Researcher: How does an antibody grip a surface that mixes charged arginines, exposed backbone and hydrophobic side chains? That is the problem posed by the carrier domain of reducing polyketide synthase rdc5 from Metacordyceps chlamydosporia.

The target is: AAGPIITKALVSKLAKILQVPPSEIDSSRPMYRYGVDSLVAIEVRNWITKEMSANMSLMDILGAMPMEQFAVQIAKKS

The starting Fv is: VH: QITLKESGPTLVKPTQTLTLTCTVSGFSLTSADVHWIRQPPGKALEWLGVIELSGYVFYNAAFMSRLTITKDNSKNQVVLTMNNMDPVDTATYYCARTEIRLLQFDYWGQGTLVTVSS VL: DIQMTQSPSSLSASVGDRVTITCKASQDIYDDVAWYQQKPGKAPKLLIYDATSLQTGVPDRFSGSGYGTDFTFTISSLQPEDIATYFCQQENEILRTFGQGTKLEIK

Predicted structure:
Amino acid sequence: AAGPIITKALVSKLAKILQVPPSEIDSSRPMYRYGVDSLVAIEVRNWITKEMSANMSLMDILGAMPMEQFAVQIAKKS
Amino acid sequence: QITLKESGPTLVKPTQTLTLTCTVSGFSLTSADVHWIRQPPGKALEWLGVIELSGYVFYNAAFMSRLTITKDNSKNQVVLTMNNMDPVDTATYYCARTEIRLLQFDYWGQGTLVTVSS
Amino acid sequence: DIQMTQSPSSLSASVGDRVTITCKASQDIYDDVAWYQQKPGKAPKLLIYDATSLQTGVPDRFSGSGYGTDFTFTISSLQPEDIATYFCQQENEILRTFGQGTKLEIK
């Protein structure tokens, strides 16, 4: 089950970029909720490409997709 | 005091290009994002797009083939250009801002009505 | 796109009345809703964000509630200066969408 592992990695990465504790990030919600702008979205996308060999769009990151569902999509594409 | 004010033509003929300018005061365009939103008479507001503090732009897909949003940080101006205007584009056009990492529109301009007719 | 359905479209009430306006989202948007007041010929004014948070400088007779898909905006005791159109807006994604508005009039 790669989804939960990817979800944890995503939360950890986002928390580092935003400089907040991972416990403040609810993975059942979209990343956009936490004020992700284009620069953060590009950094997240680049990290996903490098670490997981998956290509996700900026609109997916800035859209309404919850992080847990987004992680499933990453798993499908890696 | 934070203000945004829309300016430009109030009457445009079909097929012409609309250019509107949002002039901001009381904050820097390098510290906040500016959005364009419109309201057709008697209808809900429609989000058109945003130019972020970095200069990156996102458009509503329904309009993106006709929209360009640019800004000049030194002039405190954000410019909306919308090509091939049609009478259905008659609306009040607003600019509004969001602060970094915030989602709500905390300040809006008063809006400018643009009528598209022959 | 996330659709926001607002009701009622218009409302008439007396000074001192409790006024309630609702918005329904077409999908779960958690608490990602804002409420605005707009008087004729004036800029919209932010009242409530994140469903329940009162914007600075906004009187506490205004409140919001809800989570998920169903949201409520309340004026606890209507004042004459509250004549305006009120609308909700989802902030769950970059593509913002708005309720169609509720025109509030005083009897």
């Amino acid at each position: 089950a790669a989804g939960p592992i990817i979800t944890k990695a995503l939360v950890s990465k986002l928390a580092k970029i935003l400089q907040v504790p991972p416990s403040e990030i609810d993975s059942s919600r979209p990343m956009y909720r936490y004020g992700v702008d284009s620069l953060v979205a590009i950094e997240v996308r680049n990290w996903i490409t490098k670490e997981m060999s998956a290509n996700m769009s900026l609109m997916d990151i800035l859209g309404a997709m919850p992080m847990e569902q987004f992680a499933v999509q990453i798993a499908k594409k890696s | 005091q934070i203000t945004l004010k829309e300016s430009g033509p109030t009457l445009v003929k079909p097929t012409q290009t609309l250019t509107l300018t949002c002039t901001v005061s009381g904050f820097s365009l390098t510290s906040a994002d500016v959005h364009w939103i419109r309201q057709p008479p008697g209808k809900a507001l429609e989000w058109l797009g945003v130019i972020e503090l970095s200069g990156y732009v996102f458009y509503n897909a329904a309009f993106m083939s006709r929209l360009t949003i640019t800004k000049d940080n030194s002039k405190n101006q954000v410019v909306l250009t919308m090509n091939n205007m049609d009478p259905v584009d008659t609306a009040t056009y607003y600019c509004a801002r969001t602060e970094i990492r915030l989602l709500q529109f905390d300040y809006w301009g008063q809006g400018t009505l643009v009528t598209v007719s022959s | 796109d996330i659709q926001m359905t607002q009701s009622p479209s218009s409302l008439s009430a007396s000074v001192g009345d409790r006024v309630t306006i609702t918005c329904k989202a077409s999908q779960d948007i958690y608490d990602d809703v804002a409420w605005y007041q707009q008087k004729p010929g004036k800029a919209p004014k932010l009242l409530i964000y994140d469903a329940t948070s009162l914007q600075t400088g906004v009187p506490d007779r205004f409140s919001g509630s809800g989570y998920g898909t169903d949201f409520t905006f309340t004026i606890s005791s209507l004042q004459p200066e509250d004549i305006a159109t009120y609308f909700c807006q989802q902030e769950n994604e970059i593509l913002r969408t708005f309720g169609q508005g509720t025109k509030l009039e005083i009897k």

Modeller: All structures and binding outcomes here are computed predictions, not measurements. HC and LC mark the antibody's heavy and light chains, each numbered sequentially. Every trial is compared with the template, the best design so far.

Researcher: What's the verdict on HC E52I and S54D with LC E91D?

Modeller: Unfavourable, with far weaker predicted binding. In the template, HC Glu52 hydrogen-bonds to target Ser38's side chain and backbone, HC Ser54 rests against target Leu39, and LC Glu91 grazes target Tyr32. Isoleucine cannot form those bonds, but the variant has no reliable pose, and any of the replacements could contribute.

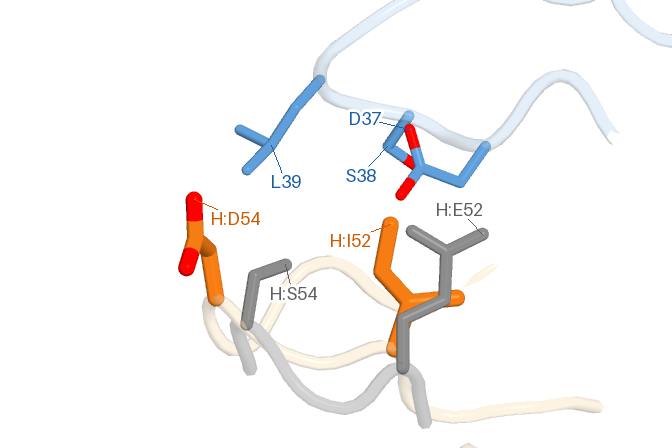
HC E52I and S54D are overlaid on the template's pose, with old side chains gray, new ones orange, and target Asp37, Ser38 and Leu39 blue. Dashes in these pictures mark polar contacts in a single prediction; the text counts only contacts that most of the models share.

Researcher: Is HC S54I with Y56V a downgrade?

Modeller: Yes, a predicted downgrade. HC Ser54 meets target Leu39, while HC Tyr56 lies against target Ser38 and Ile42. Valine may lack the ring's reach, though the new contacts are uncertain and neither replacement is isolated.

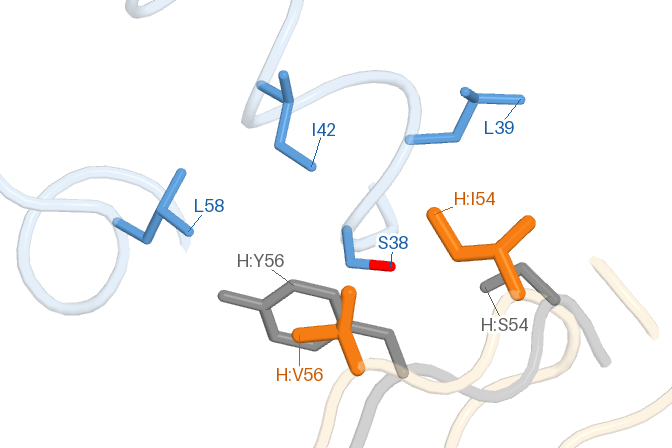
HC Y56V and S54I appear with target Ser38, Leu39, Ile42 and Leu58.

Researcher: Would LC D32Q with N92V be worth keeping?

Modeller: No, modelled binding declines sharply. LC Asp32 forms salt bridges with target Arg29 and Arg33, and LC Asn92 brushes target Pro30, Tyr32, Gly63 and Ala64. One replacement is longer and uncharged, the other branched and nonpolar; without a dependable pose, the cause stays open.

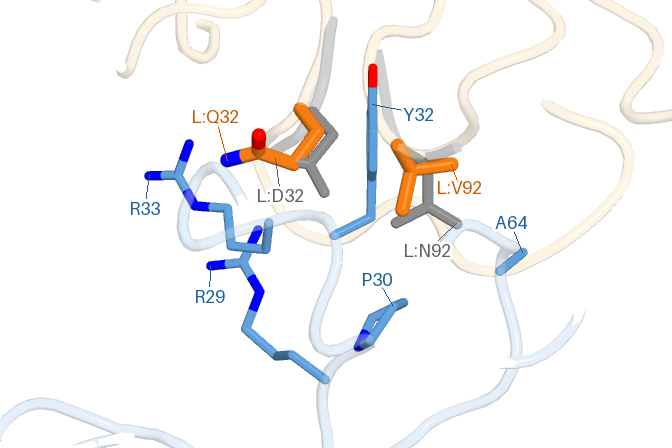
LC D32Q and N92V are overlaid on the template's pose near target Arg29, Pro30, Tyr32 and Arg33.

Researcher: How does LC D32W affect recognition?

Modeller: Predicted recognition suffers greatly. Tryptophan cannot reproduce the salt bridges, and its bulk may crowd the target's arginines, although its placement is unresolved.

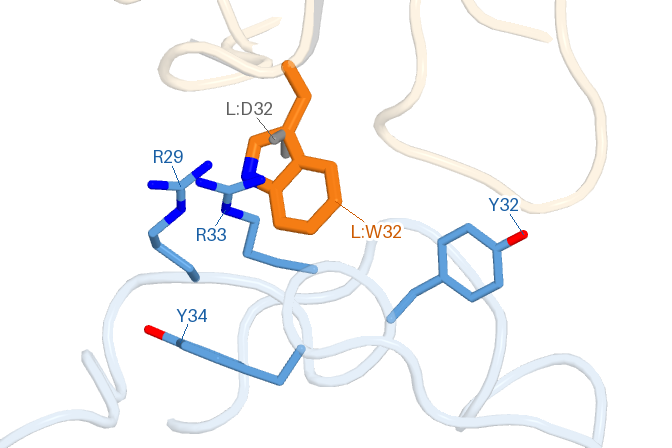
LC D32W is overlaid on the template's pose beside target Arg29, Tyr32, Arg33 and Tyr34.

Researcher: Is LC D32G likely to hurt the interaction?

Modeller: No, it is predicted to help, and it enters the template. Glycine gives up both salt bridges and only grazes target Arg33. However, LC Asp31 gains a salt bridge to that arginine, LC Asn92 settles against it, and HC Tyr56 reaches target Leu58. Removing the side chain seemingly lets its neighbours fit better.

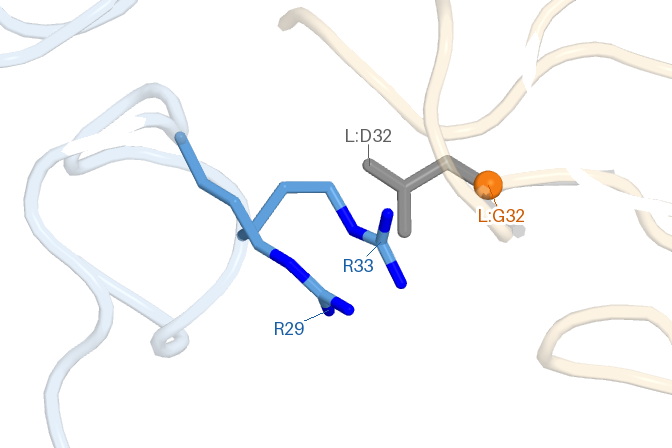
LC D32G is shown with target Arg29 and Arg33.

Researcher: Does the HC L103T variant hold onto the target as well?

Modeller: No, it is expected to hold less well. Leucine contacts target Tyr32 and Arg33, whereas threonine keeps only the tyrosine. The shorter, more polar side chain probably covers this patch less fully.

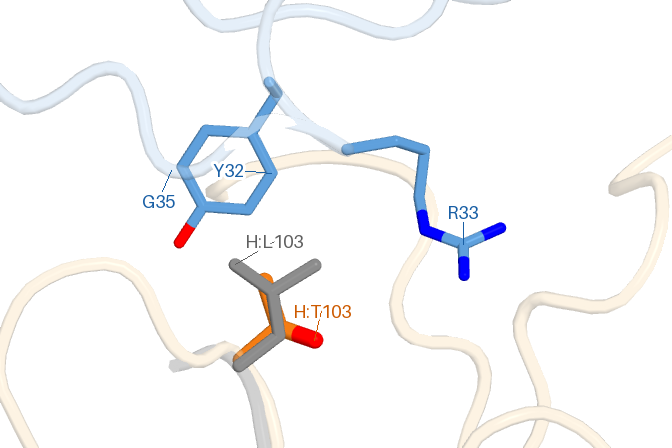
HC L103T appears beside target Tyr32, Arg33 and Gly35.

Researcher: What's the verdict on HC E52S with LC E91D?

Modeller: Unfavourable: computed binding is much weaker. HC Glu52 bonds to target Ser38, and LC Glu91 lightly touches target Tyr32 and Arg33. Both replacements are shorter and may fall out of reach, but no trustworthy pose confirms this.

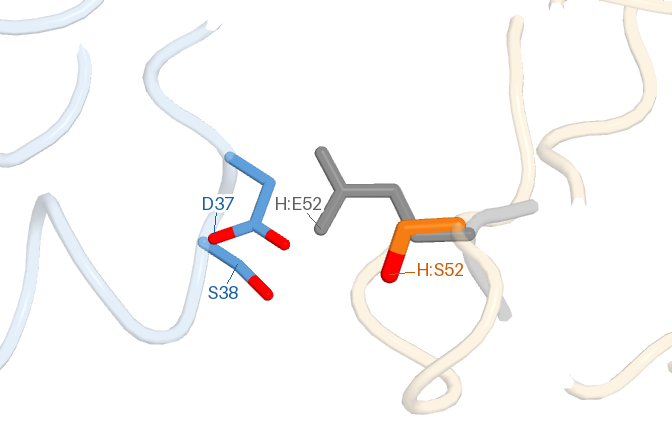
HC E52S is overlaid on the template's pose near target Asp37 and Ser38.

Researcher: Should HC E52Y and R101F with LC R96Y count as a downgrade?

Modeller: Yes, a large predicted one. Besides HC Glu52's bonds, the template has hydrogen bonds from HC Arg101 to target Leu18's backbone and from LC Arg96 to target Tyr32. Rigid rings may substitute poorly for these flexible polar groups, though their positions and separate effects are unknown.

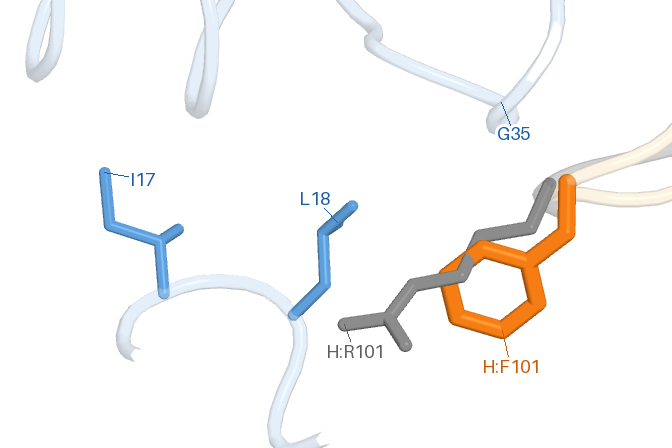
HC R101F is overlaid on the template's pose beside target Ile17, Leu18 and Gly35.

Researcher: Would LC G32Q with E93I be worth adopting?

Modeller: No, predicted binding drops steeply, leaving no credible pose. Glutamine restores bulk near target Arg33, which may crowd it. LC Glu93, which sits against target Gly63 and Ala64, also changes, so neither takes sole blame.

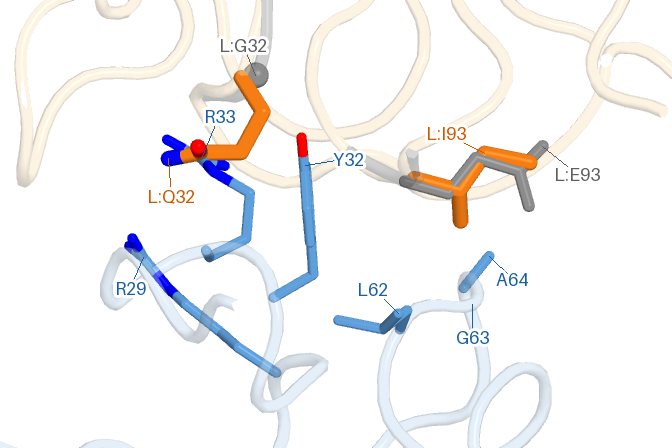
LC E93I and G32Q are overlaid on the template's pose near target Arg29, Arg33, Gly63 and Ala64.

Researcher: What does LC G32A do to recognition?

Modeller: Modelled recognition looks essentially the same, so glycine stays. Alanine makes no persistent target contact. HC Tyr56, LC Tyr30 and LC Asn92 lose their packing against target Leu58, Ser28 and Arg33, respectively, yet a methyl group appears small enough to be tolerated.

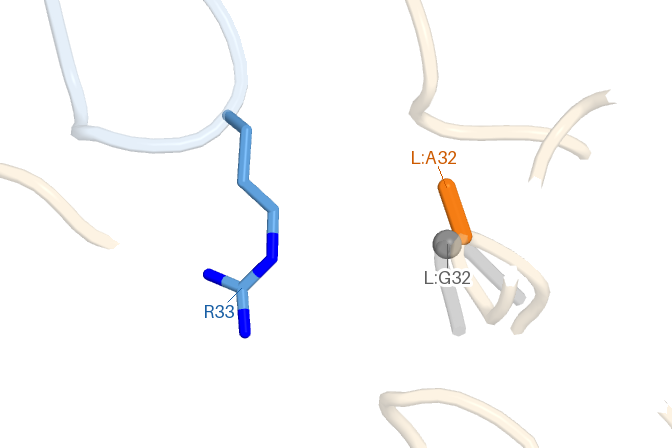
LC G32A is shown with target Arg33.

Researcher: Is HC E52A with LC E93G likely to hurt?

Modeller: Yes, it is predicted to hurt badly. Alanine lacks the carboxylate that bonds to target Ser38, and glycine removes the side chain beside target Gly63 and Ala64. Either could matter; the resulting arrangement is unclear.

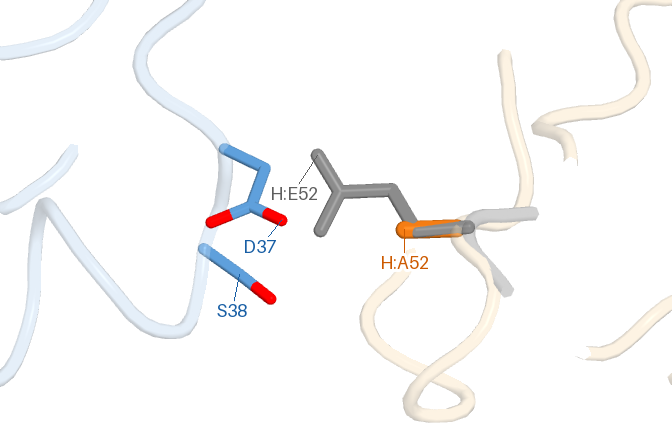
HC E52A is overlaid on the template's pose beside target Asp37 and Ser38.

Researcher: With HC L53V and I100Y plus LC N92S, does the antibody hold on as well?

Modeller: Yes, and far better in the prediction, so all three join the template. Neither HC position contacts the target steadily, before or after. LC Asn92 pressed against target Arg33, whereas serine only skims it and nearby residues. LC Glu91 gains a backbone hydrogen bond to that arginine, and LC Ile94 reaches target Met59. Meanwhile, HC Arg101 loses target Gly35 and LC Tyr30 loses target Ser28. The interface apparently resettles, but no single replacement can be credited.

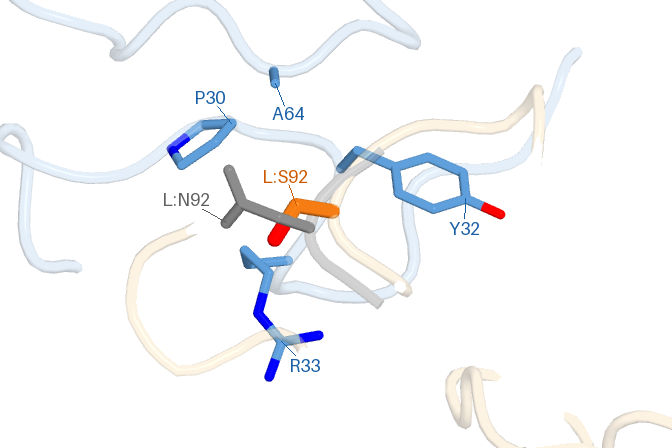
LC N92S appears with target Pro30, Tyr32, Arg33 and Ala64.

Researcher: What's the verdict on LC R96F?

Modeller: Unfavourable, with much weaker expected binding. Arginine hydrogen-bonds to target Tyr32, and phenylalanine's ring has no donor. That suggests the bond matters, although the variant cannot be placed reliably.

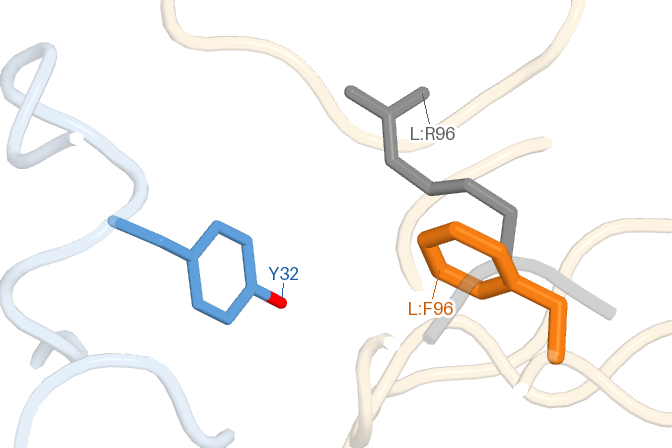
LC R96F is shown beside target Tyr32.

Researcher: Is HC Q104R with LC S53T a downgrade?

Modeller: No, a predicted upgrade, and both are carried forward. Neither position has a lasting target contact before or after, so the contacts don't explain the gain.

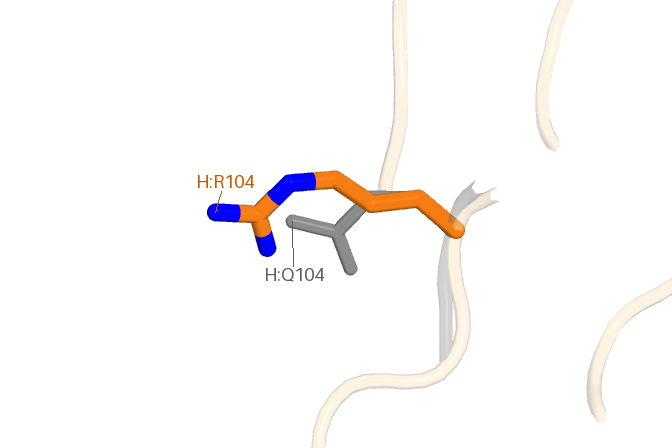
HC Q104R is shown with no target residue close enough to draw.

Researcher: Would HC E52L be worth keeping?

Modeller: No, computed binding falls heavily. Glutamate sits near the like charge of target Asp37, but also bonds to target Ser38. Leucine's pose is uncertain; losing those bonds probably outweighs any relief from repulsion, consistent with every other replacement tried here.

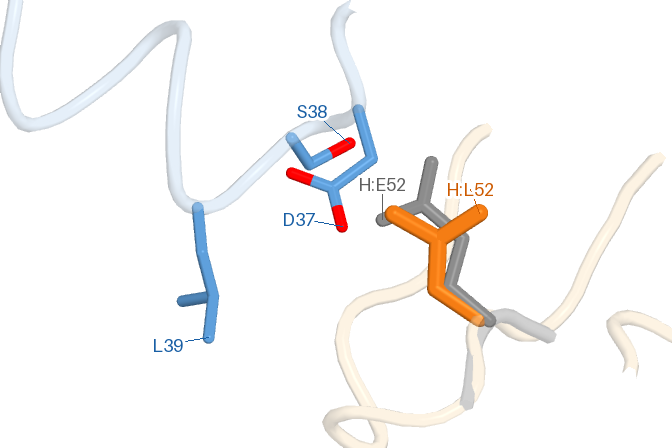
HC E52L is overlaid on the template's pose near target Asp37, Ser38 and Leu39.

Researcher: Which design ranks best overall?

Modeller: The one carrying HC L53V, I100Y and Q104R with LC D32G, S53T and N92S. It is predicted to bind far better than the start, with a confidently modelled interface.

Its sequence is: VH: QITLKESGPTLVKPTQTLTLTCTVSGFSLTSADVHWIRQPPGKALEWLGVIEVSGYVFYNAAFMSRLTITKDNSKNQVVLTMNNMDPVDTATYYCARTEYRLLRFDYWGQGTLVTVSS VL: DIQMTQSPSSLSASVGDRVTITCKASQDIYDGVAWYQQKPGKAPKLLIYDATTLQTGVPDRFSGSGYGTDFTFTISSLQPEDIATYFCQQESEILRTFGQGTKLEIK

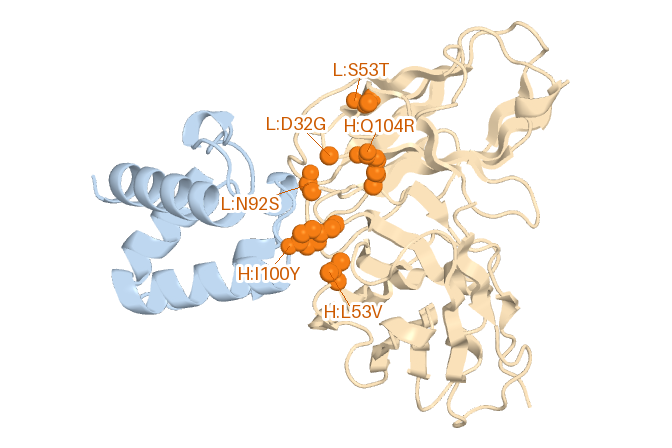
The final complex shows the target in pale blue, the antibody in pale orange, and side chains differing from the start as orange spheres.

Researcher: What does this target want from a binder?

Modeller: The predictions favour hydrogen bonds from HC Glu52 to target Ser38 and from LC Arg96 to target Tyr32, with hydrophobic HC Leu103 spanning target Tyr32 and Arg33. They favour glycine or alanine at LC position 32, leaving LC Asp31 to pair with target Arg29 and Arg33, and LC Asp50 with the latter. HC Tyr56, HC Phe58 and LC Ile94 together cover target Ile42, Met59 and Leu62, while HC Arg101 and LC Glu93 add packing, though none of these is tested alone. The predictions argue against bulk at LC position 32, shortening HC Leu103 to threonine, and trading the polar anchors for hydrophobic side chains.